The target is a DUF934 domain-containing protein from Ancalomicrobiaceae.

Target sequence: MSDIFRDGAFQPDTRPILADDAAVGAGAVFVSKARFLAERAALRPRGADVGVVLEPGDRLDDLAEDLAWIGALAVDFPKFGDGRGYSLARLARDRYGFTGEIRAIGDILLDQVEALLRVGFDTLVITHAPTRARLAAGLVPNLAVRYQPVGVDGETAVPGRPWVFRR

Starting minibinder: ESAEELFDRLIEMVKNGESAEEQYAVARELAKKASPKELYEMLKEKAGDDPAVYNRVWWVLFRVGLKDDEFFDFWLNQ

Backbone model:
């Protein structure tokens, strides 16, 4: 069963990642960056239904104009981590003003969750069973009782947009 | 203990698989002794040829500096 962690709860995943040879059917999808770049003119009419998968070493500047119309980014986190995945999300939010879904996929553990939310991720795909259990119980690092988006001292996350904070 | 000595100790702790909490404690002391720029230069110099160590130490320093705006902004913009 595929699911995502978003808005403080696990919920069904309605945007699958397509294999590069799979036909793009109706509905929301992720495609690889390579496929997106090769097919972007054909994908453009789908608008926000289109999401793009990024690797830590990928650049955003070759997607800059497309960030105005696509609906989602997914950033892969390899087993040993890679700090560039955090920077991609921050850049998308701050430099490009991207307001769509930014999803963390791959090897995600509990102690990364606060940082992921703060840099701009709003959706997490969690496969590590102990991490899933802690999140389902509402336990996030540096919070004692229940899940809520985490910011710096004196900041409160805007409901539904955990990367946007009010002072 | 100097910032460089403490940084070397953090690298050894990472290589030896010491607990995350112990690594974070050393990283917090580093953040008191050196600027984000100094820490980033040490990271490149001391771990730049070992991606696993580099990525772990990068993460540990980022994690302890997460709530410090100057650290956060500098670290993510490199």
């Amino acid at each position: 069963m595929s699911d995502i962690f978003r808005d403080g709860a696990f919920q069904p995943d309605t945007r699958p990642i397509l294999a590069d040879d799979a036909a793009v059917g109706a509905g929301a999808v992720f495609v690889s960056k390579a496929r997106f770049l090769a097919e972007r003119a054909a994908l453009r009419p789908r608008g926000a239904d289109v999401g793009v998968v990024l690797e830590p070493g990928d650049r955003l500047d070759d997607l800059a104009e497309d960030l105005a119309w696509i609906g989602a980014l997914a950033v892969d986190f390899p087993k040993f981590g890679d700090g560039r995945g955090y920077s991609l999300a921050r850049l998308a939010r701050d430099r490009y003003g991207f307001t769509g879904e930014i999803r963390a996929i791959g090897d995600i553990l509990l102690d990364q969750v606060e940082a992921l939310l703060r840099v701009g991720f709003d959706t997490l795909v969690i496969t590590h069973a102990p991490t899933r259990a802690r999140l389902a119980a509402g336990l996030v690092p540096n919070l004692a009782v229940r899940y809520q988006p985490v910011g710096v001292d004196g900041e409160t996350a805007v409901p539904g947009r955990p990367w946007v904070f009010r002072r | 203990e100097s910032a460089e000595e403490l940084f070397d100790r953090l690298i050894e702790m990472v290589k030896n698989g010491e607990s995350a909490e112990e690594q974070y404690a050393v990283a917090r002391e580093l953040a008191k002794k050196a600027s984000p720029k100094e820490l980033y230069e040490m990271l490149k110099e001391k771990a730049g040829d070992d991606p696993a160590v580099y990525n772990r130490v990068w993460w540990v320093l980022f994690r302890v500096g997460l709530k410090d705006d100057e650290f956060f902004d500098f670290w993510l913009n490199q």

Every structure and effect on binding here is a computed prediction, not a measurement.

The first trial makes Ala20Phe in the binder's helix 2, with Pro51Glu and Ala52Glu in helix 4. None of the old residues touches the target steadily. Compared with the start, the variant shows a gain in predicted affinity and becomes the working design. Phe20 packs on the target's Phe80, plausibly the useful addition, though no swap is isolated. Glu51 lies near the like-charged target Asp82, Glu52 finds no partner, and binder Asn55 loses its hold on target Gly81.

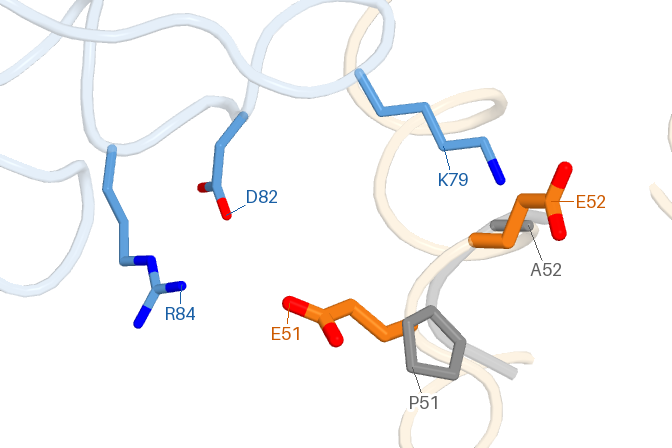
Pro51Glu and Ala52Glu near target Lys79, Asp82 and Arg84, with old side chains gray, new ones orange and target residues blue. The close-ups each come from a single predicted structure, whose polar contacts are dashed; some don't hold up in repeat predictions, and the text doesn't count them.

Trial 2 pairs Trp59Phe with Val60Ala in helix 4. Trp59 lies against the target's Phe80, Tyr86, Asp111, Gln112 and Ala115, while Val60 has no steady contact. With these swaps, binding is likely to be comparable, so the working design stays. Phe59 keeps all those partners and adds Gly81, suggesting that a single ring can fill this site.

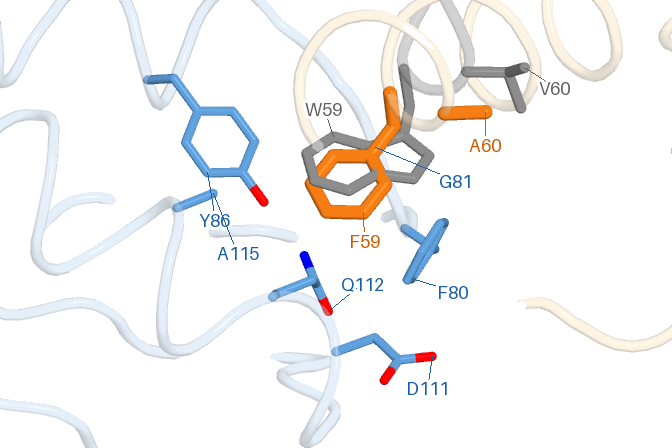
Trp59Phe and Val60Ala with target Phe80, Tyr86 and Asp111.

Trial 3 takes Trp59Phe at that same site, now with Asp69Glu in helix 5, where the aspartate currently has no steady partner. This binder is predicted to be much stronger and becomes the working design. Phe59 keeps the tryptophan's partners except Ala115, Phe20 also reaches the target's Asp111, and Glu69 makes no steady contact. The contacts do not explain why this pair fares so differently from the previous one.

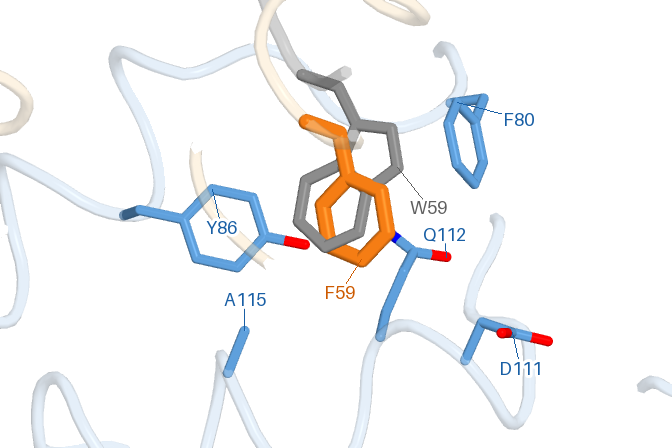
Trp59Phe among target Phe80, Tyr86, Asp111, Gln112 and Ala115.

Trial 4 makes Phe20Ser, Tyr24Phe and Asp68Asn. Phe20 packs on the target's Phe80 and Asp111, Tyr24 in helix 2 hydrogen-bonds to Asp111, and the loop residue Asp68 has no partner. Modelling suggests poorer binding. Ser20 only grazes Asp111, Phe24 lacks the hydroxyl to bond with it, and binder Arg56 and Phe59 leave Phe80. New contacts, including a salt bridge from Arg56 to Asp111, apparently do not compensate.

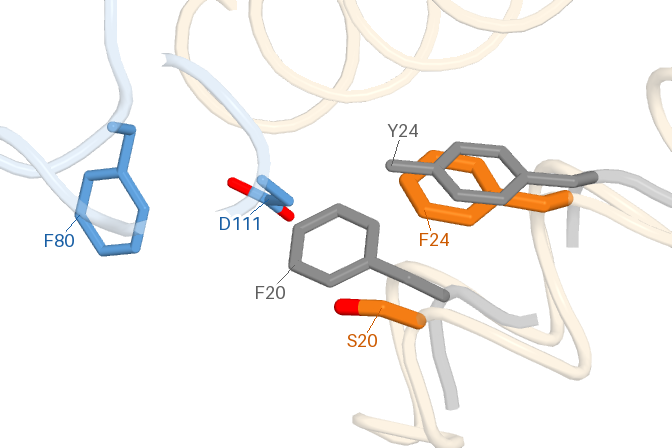
Phe20Ser and Tyr24Phe beside target Phe80 and Asp111.

Trial 5 combines Ile11Val in helix 1, Glu41Asp in helix 3 and Lys67Asp in the loop after helix 4. Only Lys67 contacts the target, through a salt bridge to Glu114. Against the working design, predicted affinity is about unchanged, and the swaps are not kept. Asp67 rests on the target's Tyr147 instead, so the lysine's bridge seems dispensable.

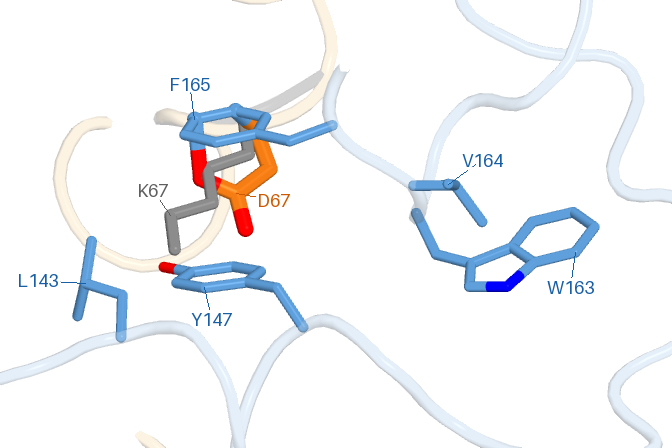
Lys67Asp near target Tyr147, with the old binder laid onto the new pose.

Trial 6 makes Leu66Glu, Glu69Tyr and Leu76Ser. Leu66 in helix 4 packs on the target's Glu114, Ala115 and Arg118, Leu76 in helix 5 on Tyr86, Arg90 and Val119, and Glu69 on nothing steadily. With these swaps, binding is likely to be far poorer. No reliable complex emerges, so new contacts cannot be read. Both leucines cover the target's helical face, and polar replacements probably forfeit that burial.

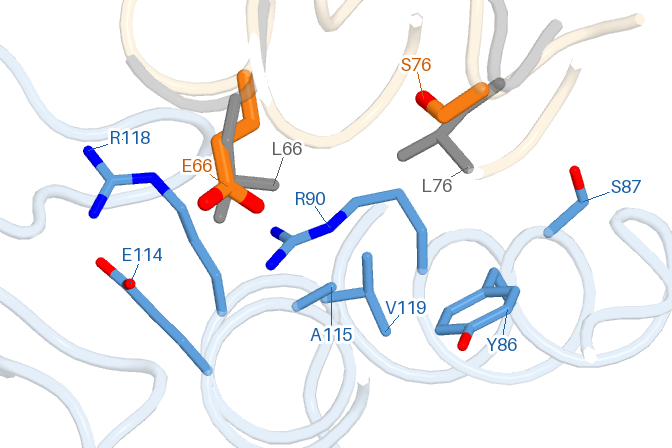
Leu76Ser and Leu66Glu on the earlier pose, with target Tyr86, Ala115 and Val119.

Trial 7 pairs Phe20Asn with Phe62Thr. Phe20 sits on the target's Phe80 and Asp111, and Phe62 in helix 4 on Tyr86, Ala115 and Val119. The predicted binder is much weaker, and its placement is uncertain. Small polar side chains presumably leave both greasy patches uncovered, though the loss cannot be apportioned between them.

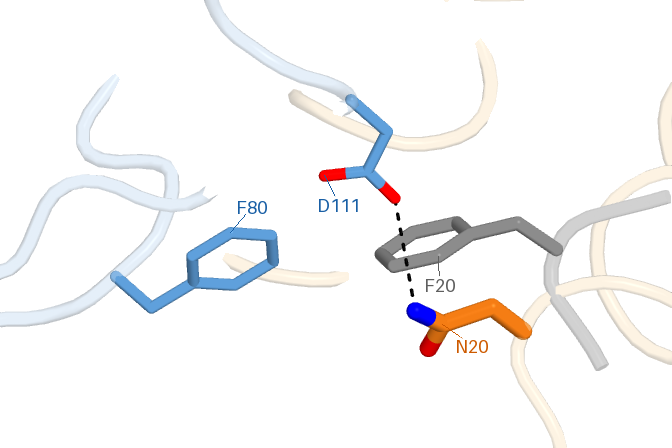
Phe20Asn beside target Phe80 and Asp111.

Trial 8 makes Phe20Ala, Lys67Arg and Asp73Met. Phe20 covers the target's Phe80 and Asp111, Lys67 bridges to Glu114, and Asp73 in helix 5 has no partner. The calculation points to poorer binding. Neither Ala20 nor Met73 holds a contact, and Arg67 keeps the bridge but approaches the target's positive Arg118. Lost aromatic packing, charge repulsion or both could be responsible.

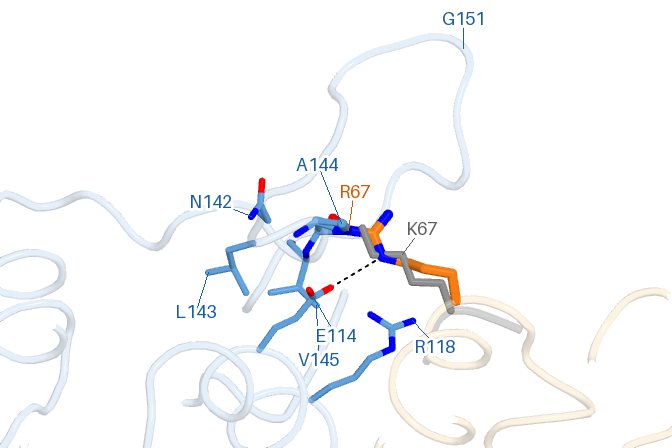
Lys67Arg with target Glu114 and Arg118.

Trial 9 changes helix 4 with Glu51Gln, Asn55Asp and Phe59Asp. Glu51 now forms a salt bridge with the target's Lys79, Asn55 touches Gly81 again, and Phe59 fills the site between Phe80 and Tyr86. Relative to the working design, predicted affinity falls sharply, and the binder finds no dependable position. Burying a carboxylate among aromatic rings is probably costly, and the target's Asp82 and Asp111 may repel the added acids.

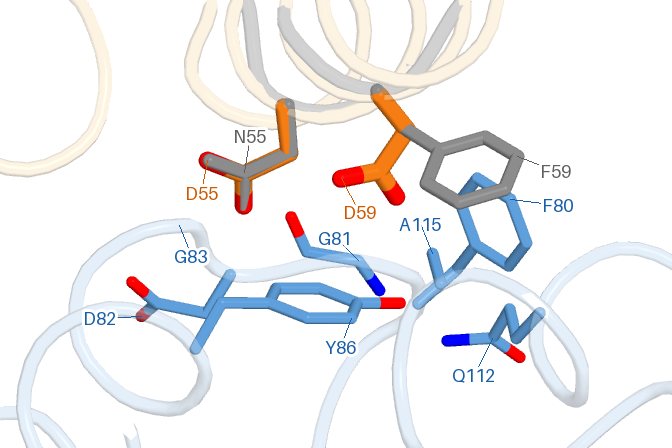
Phe59Asp and Asn55Asp on the earlier pose, with target Phe80, Gly81, Asp82 and Tyr86.

Trial 10 brings together Glu51Pro, Phe59His, Phe62Leu and Lys67Asp. Glu51 and Lys67 pair with the target's Lys79 and Glu114, while both phenylalanines lean on Tyr86. If these swaps are made, binding is expected to be far poorer. The docking becomes uncertain. Asp67 was tolerated in trial 5 and Pro51 was present at the start, so suspicion falls on the more polar histidine and the smaller leucine.

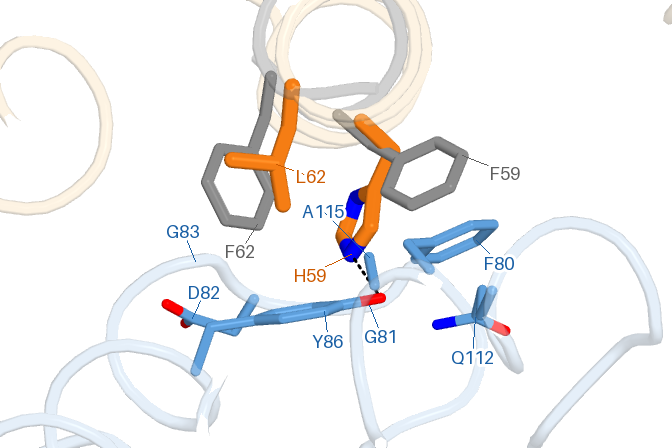
Phe59His and Phe62Leu near target Phe80, Tyr86 and Ala115.

Trial 11 makes Phe20Val, Phe59Trp, Lys67Tyr and Asp73Gln. Both phenylalanines touch the target's Phe80 and Asp111, Lys67 pairs with Glu114, and Asp73 is free. This is a much weaker binder in the prediction. Trp59 regains Ala115, Tyr67 hydrogen-bonds to Glu114, and Gln73 brushes the target's Asp94. However, Val20 has no steady partner and binder Phe62 leaves target Val119. Extra contacts apparently cannot replace that hydrophobic packing.

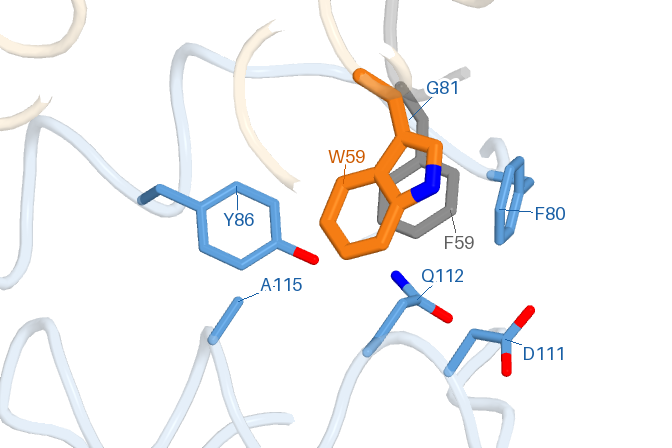
Phe59Trp among target Phe80, Tyr86, Asp111 and Ala115.

Trial 12 combines Arg56Pro, Arg63Lys, Lys67Asp and Phe74Tyr. In helix 4, Arg56 lies on the target's Phe80 and Arg63 bridges to Glu114, as does the loop's Lys67. Phe74 in helix 5 has no partner. Modelling suggests far better binding, and this becomes the working design. Pro56 still packs on Phe80, and Tyr74 stays free. Lys63 bridges both Asp111 and Glu114 and hydrogen-bonds to the Asp111 backbone, while Asp67 pairs with the target's Arg146. Better matched charges may explain the gain, but no single swap can be credited, and Asp67 brought no evident benefit in trial 5.

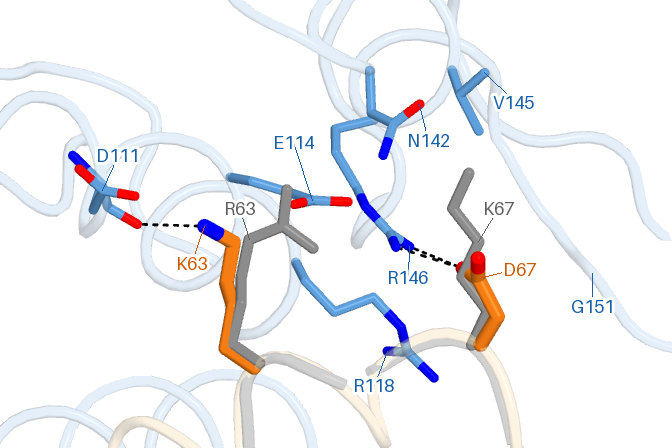
Arg63Lys and Lys67Asp with target Asp111, Glu114 and Arg146.

Trial 13 revisits Phe20Ser and Tyr24Phe. Phe20 now packs on the target's Phe80, Leu109 and Asp111, and Tyr24 still hydrogen-bonds to Asp111. Compared with the working design, the variant shows a large loss of predicted affinity. Ser20 gains a hydrogen bond to Asp111, but Phe24 merely rests against it and binder Lys63 loses both its links to it. The ring at 20 and the hydroxyl at 24 may together organise this corner.

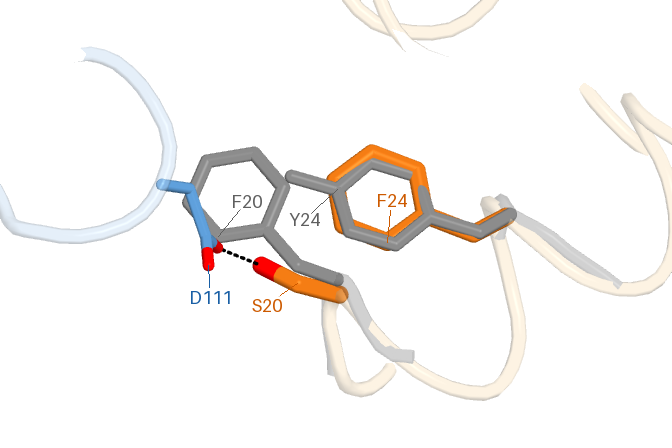
Phe20Ser and Tyr24Phe at target Asp111, with the old binder laid onto the new pose.

Trial 14 makes Tyr24Ala, Pro56Val, Phe59Leu and Phe72Gly. Tyr24 bonds to the target's Asp111, Pro56 and Phe59 meet Phe80, and Phe72 in helix 5 covers Arg118 and Val119. With these swaps, binding is likely to be far poorer, and no trustworthy arrangement is found. Three aromatic rings go at once, probably hollowing the interface, and glycine may also loosen helix 5.

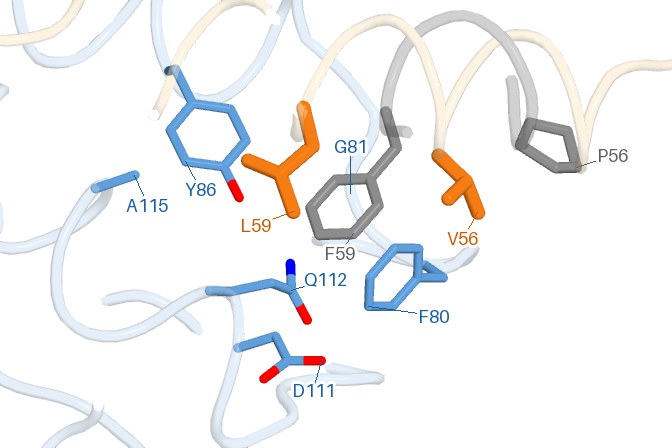
Phe59Leu and Pro56Val near target Phe80 and Tyr86.

Trial 15 makes Phe20Tyr, Glu51Pro, Asn55Gln and Lys63Trp. On the target, Phe20 covers Phe80, Leu109 and Asp111, Glu51 pairs with Lys79, Asn55 touches Gly81, and Lys63 bridges Asp111 and Glu114. The resulting binder is predicted to be much weaker. Tyr20 retains only Phe80, Pro51 has no partner, and Gln55 extends to Asp82. Trp63 keeps the bond to the Asp111 backbone but has no charge to offer. Losing three salt bridges is a likely cause.

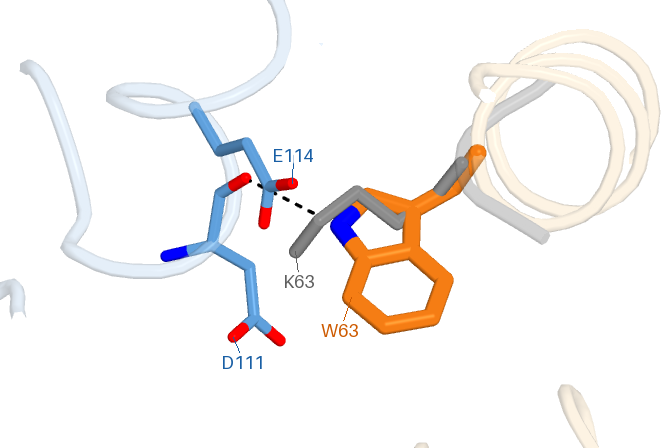
Lys63Trp beside target Asp111 and Glu114.

Trial 16 pairs Leu66Lys with Asp67Asn. Leu66 packs on the target's Glu114, Ala115 and Arg118, and Asp67 bridges to Arg146. The calculation suggests far poorer binding, without a well-defined complex. Asparagine cannot form the salt bridge, and lysine would put a positive charge beside Arg118. Since the variant with glutamate at 66 also fared badly, this site probably prefers a nonpolar side chain, though neither swap was tried alone.

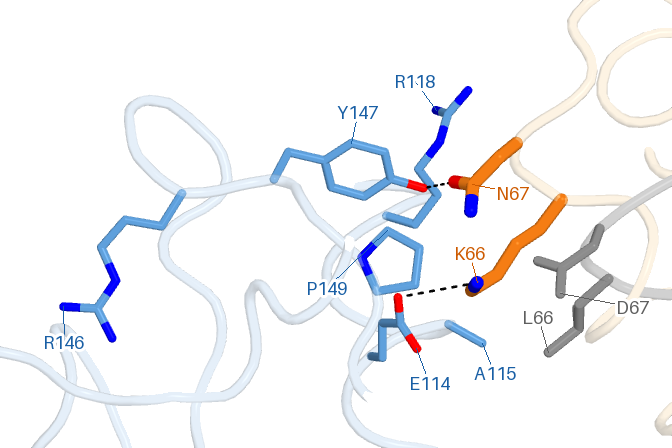
Leu66Lys and Asp67Asn near target Ala115, Arg118 and Arg146.

The best design is that of trial 12, with a confidently modelled interface and predicted binding far better than the start. It carries Ala20Phe, Pro51Glu, Ala52Glu, Arg56Pro, Trp59Phe, Arg63Lys, Lys67Asp, Asp69Glu and Phe74Tyr.

Final sequence: ESAEELFDRLIEMVKNGESFEEQYAVARELAKKASPKELYEMLKEKAGDDEEVYNPVWFVLFKVGLDDEEFFDYWLNQ

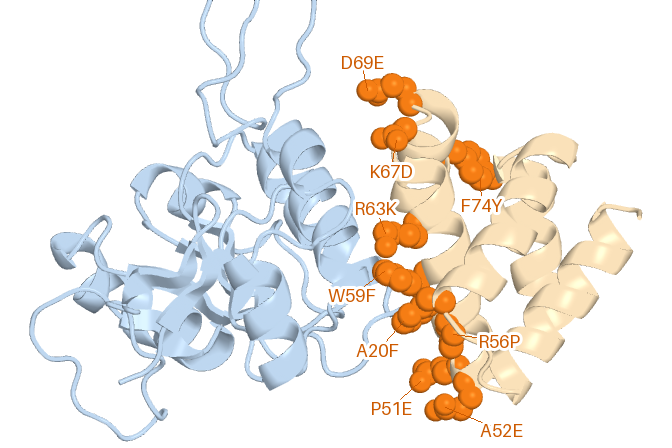
The final complex, target pale blue and binder pale orange, with side chains that differ from the start as orange spheres.

For this target, the predictions favor a continuous hydrophobic surface over its Phe80, Tyr86, Ala115 and Val119. The binder supplies phenylalanines at 20, 59, 62 and 72, leucines at 66 and 76, and Trp58, which was never varied. Tryptophan also fits at 59, but the best designs have phenylalanine.

Around that surface, they favor complementary polar groups: the Tyr24 hydroxyl for target Asp111, Lys63 between Asp111 and Glu114, and acids at binder positions 51, 67 and 69 facing target Lys79, Arg146 and Arg118. Position 67 appears the most forgiving. They disfavor shrinking Phe20, putting polar or charged residues into the hydrophobic centre, and removing the partners of Asp111. Because swaps always came in groups, the evidence for this overall pattern is firmer than for any one residue.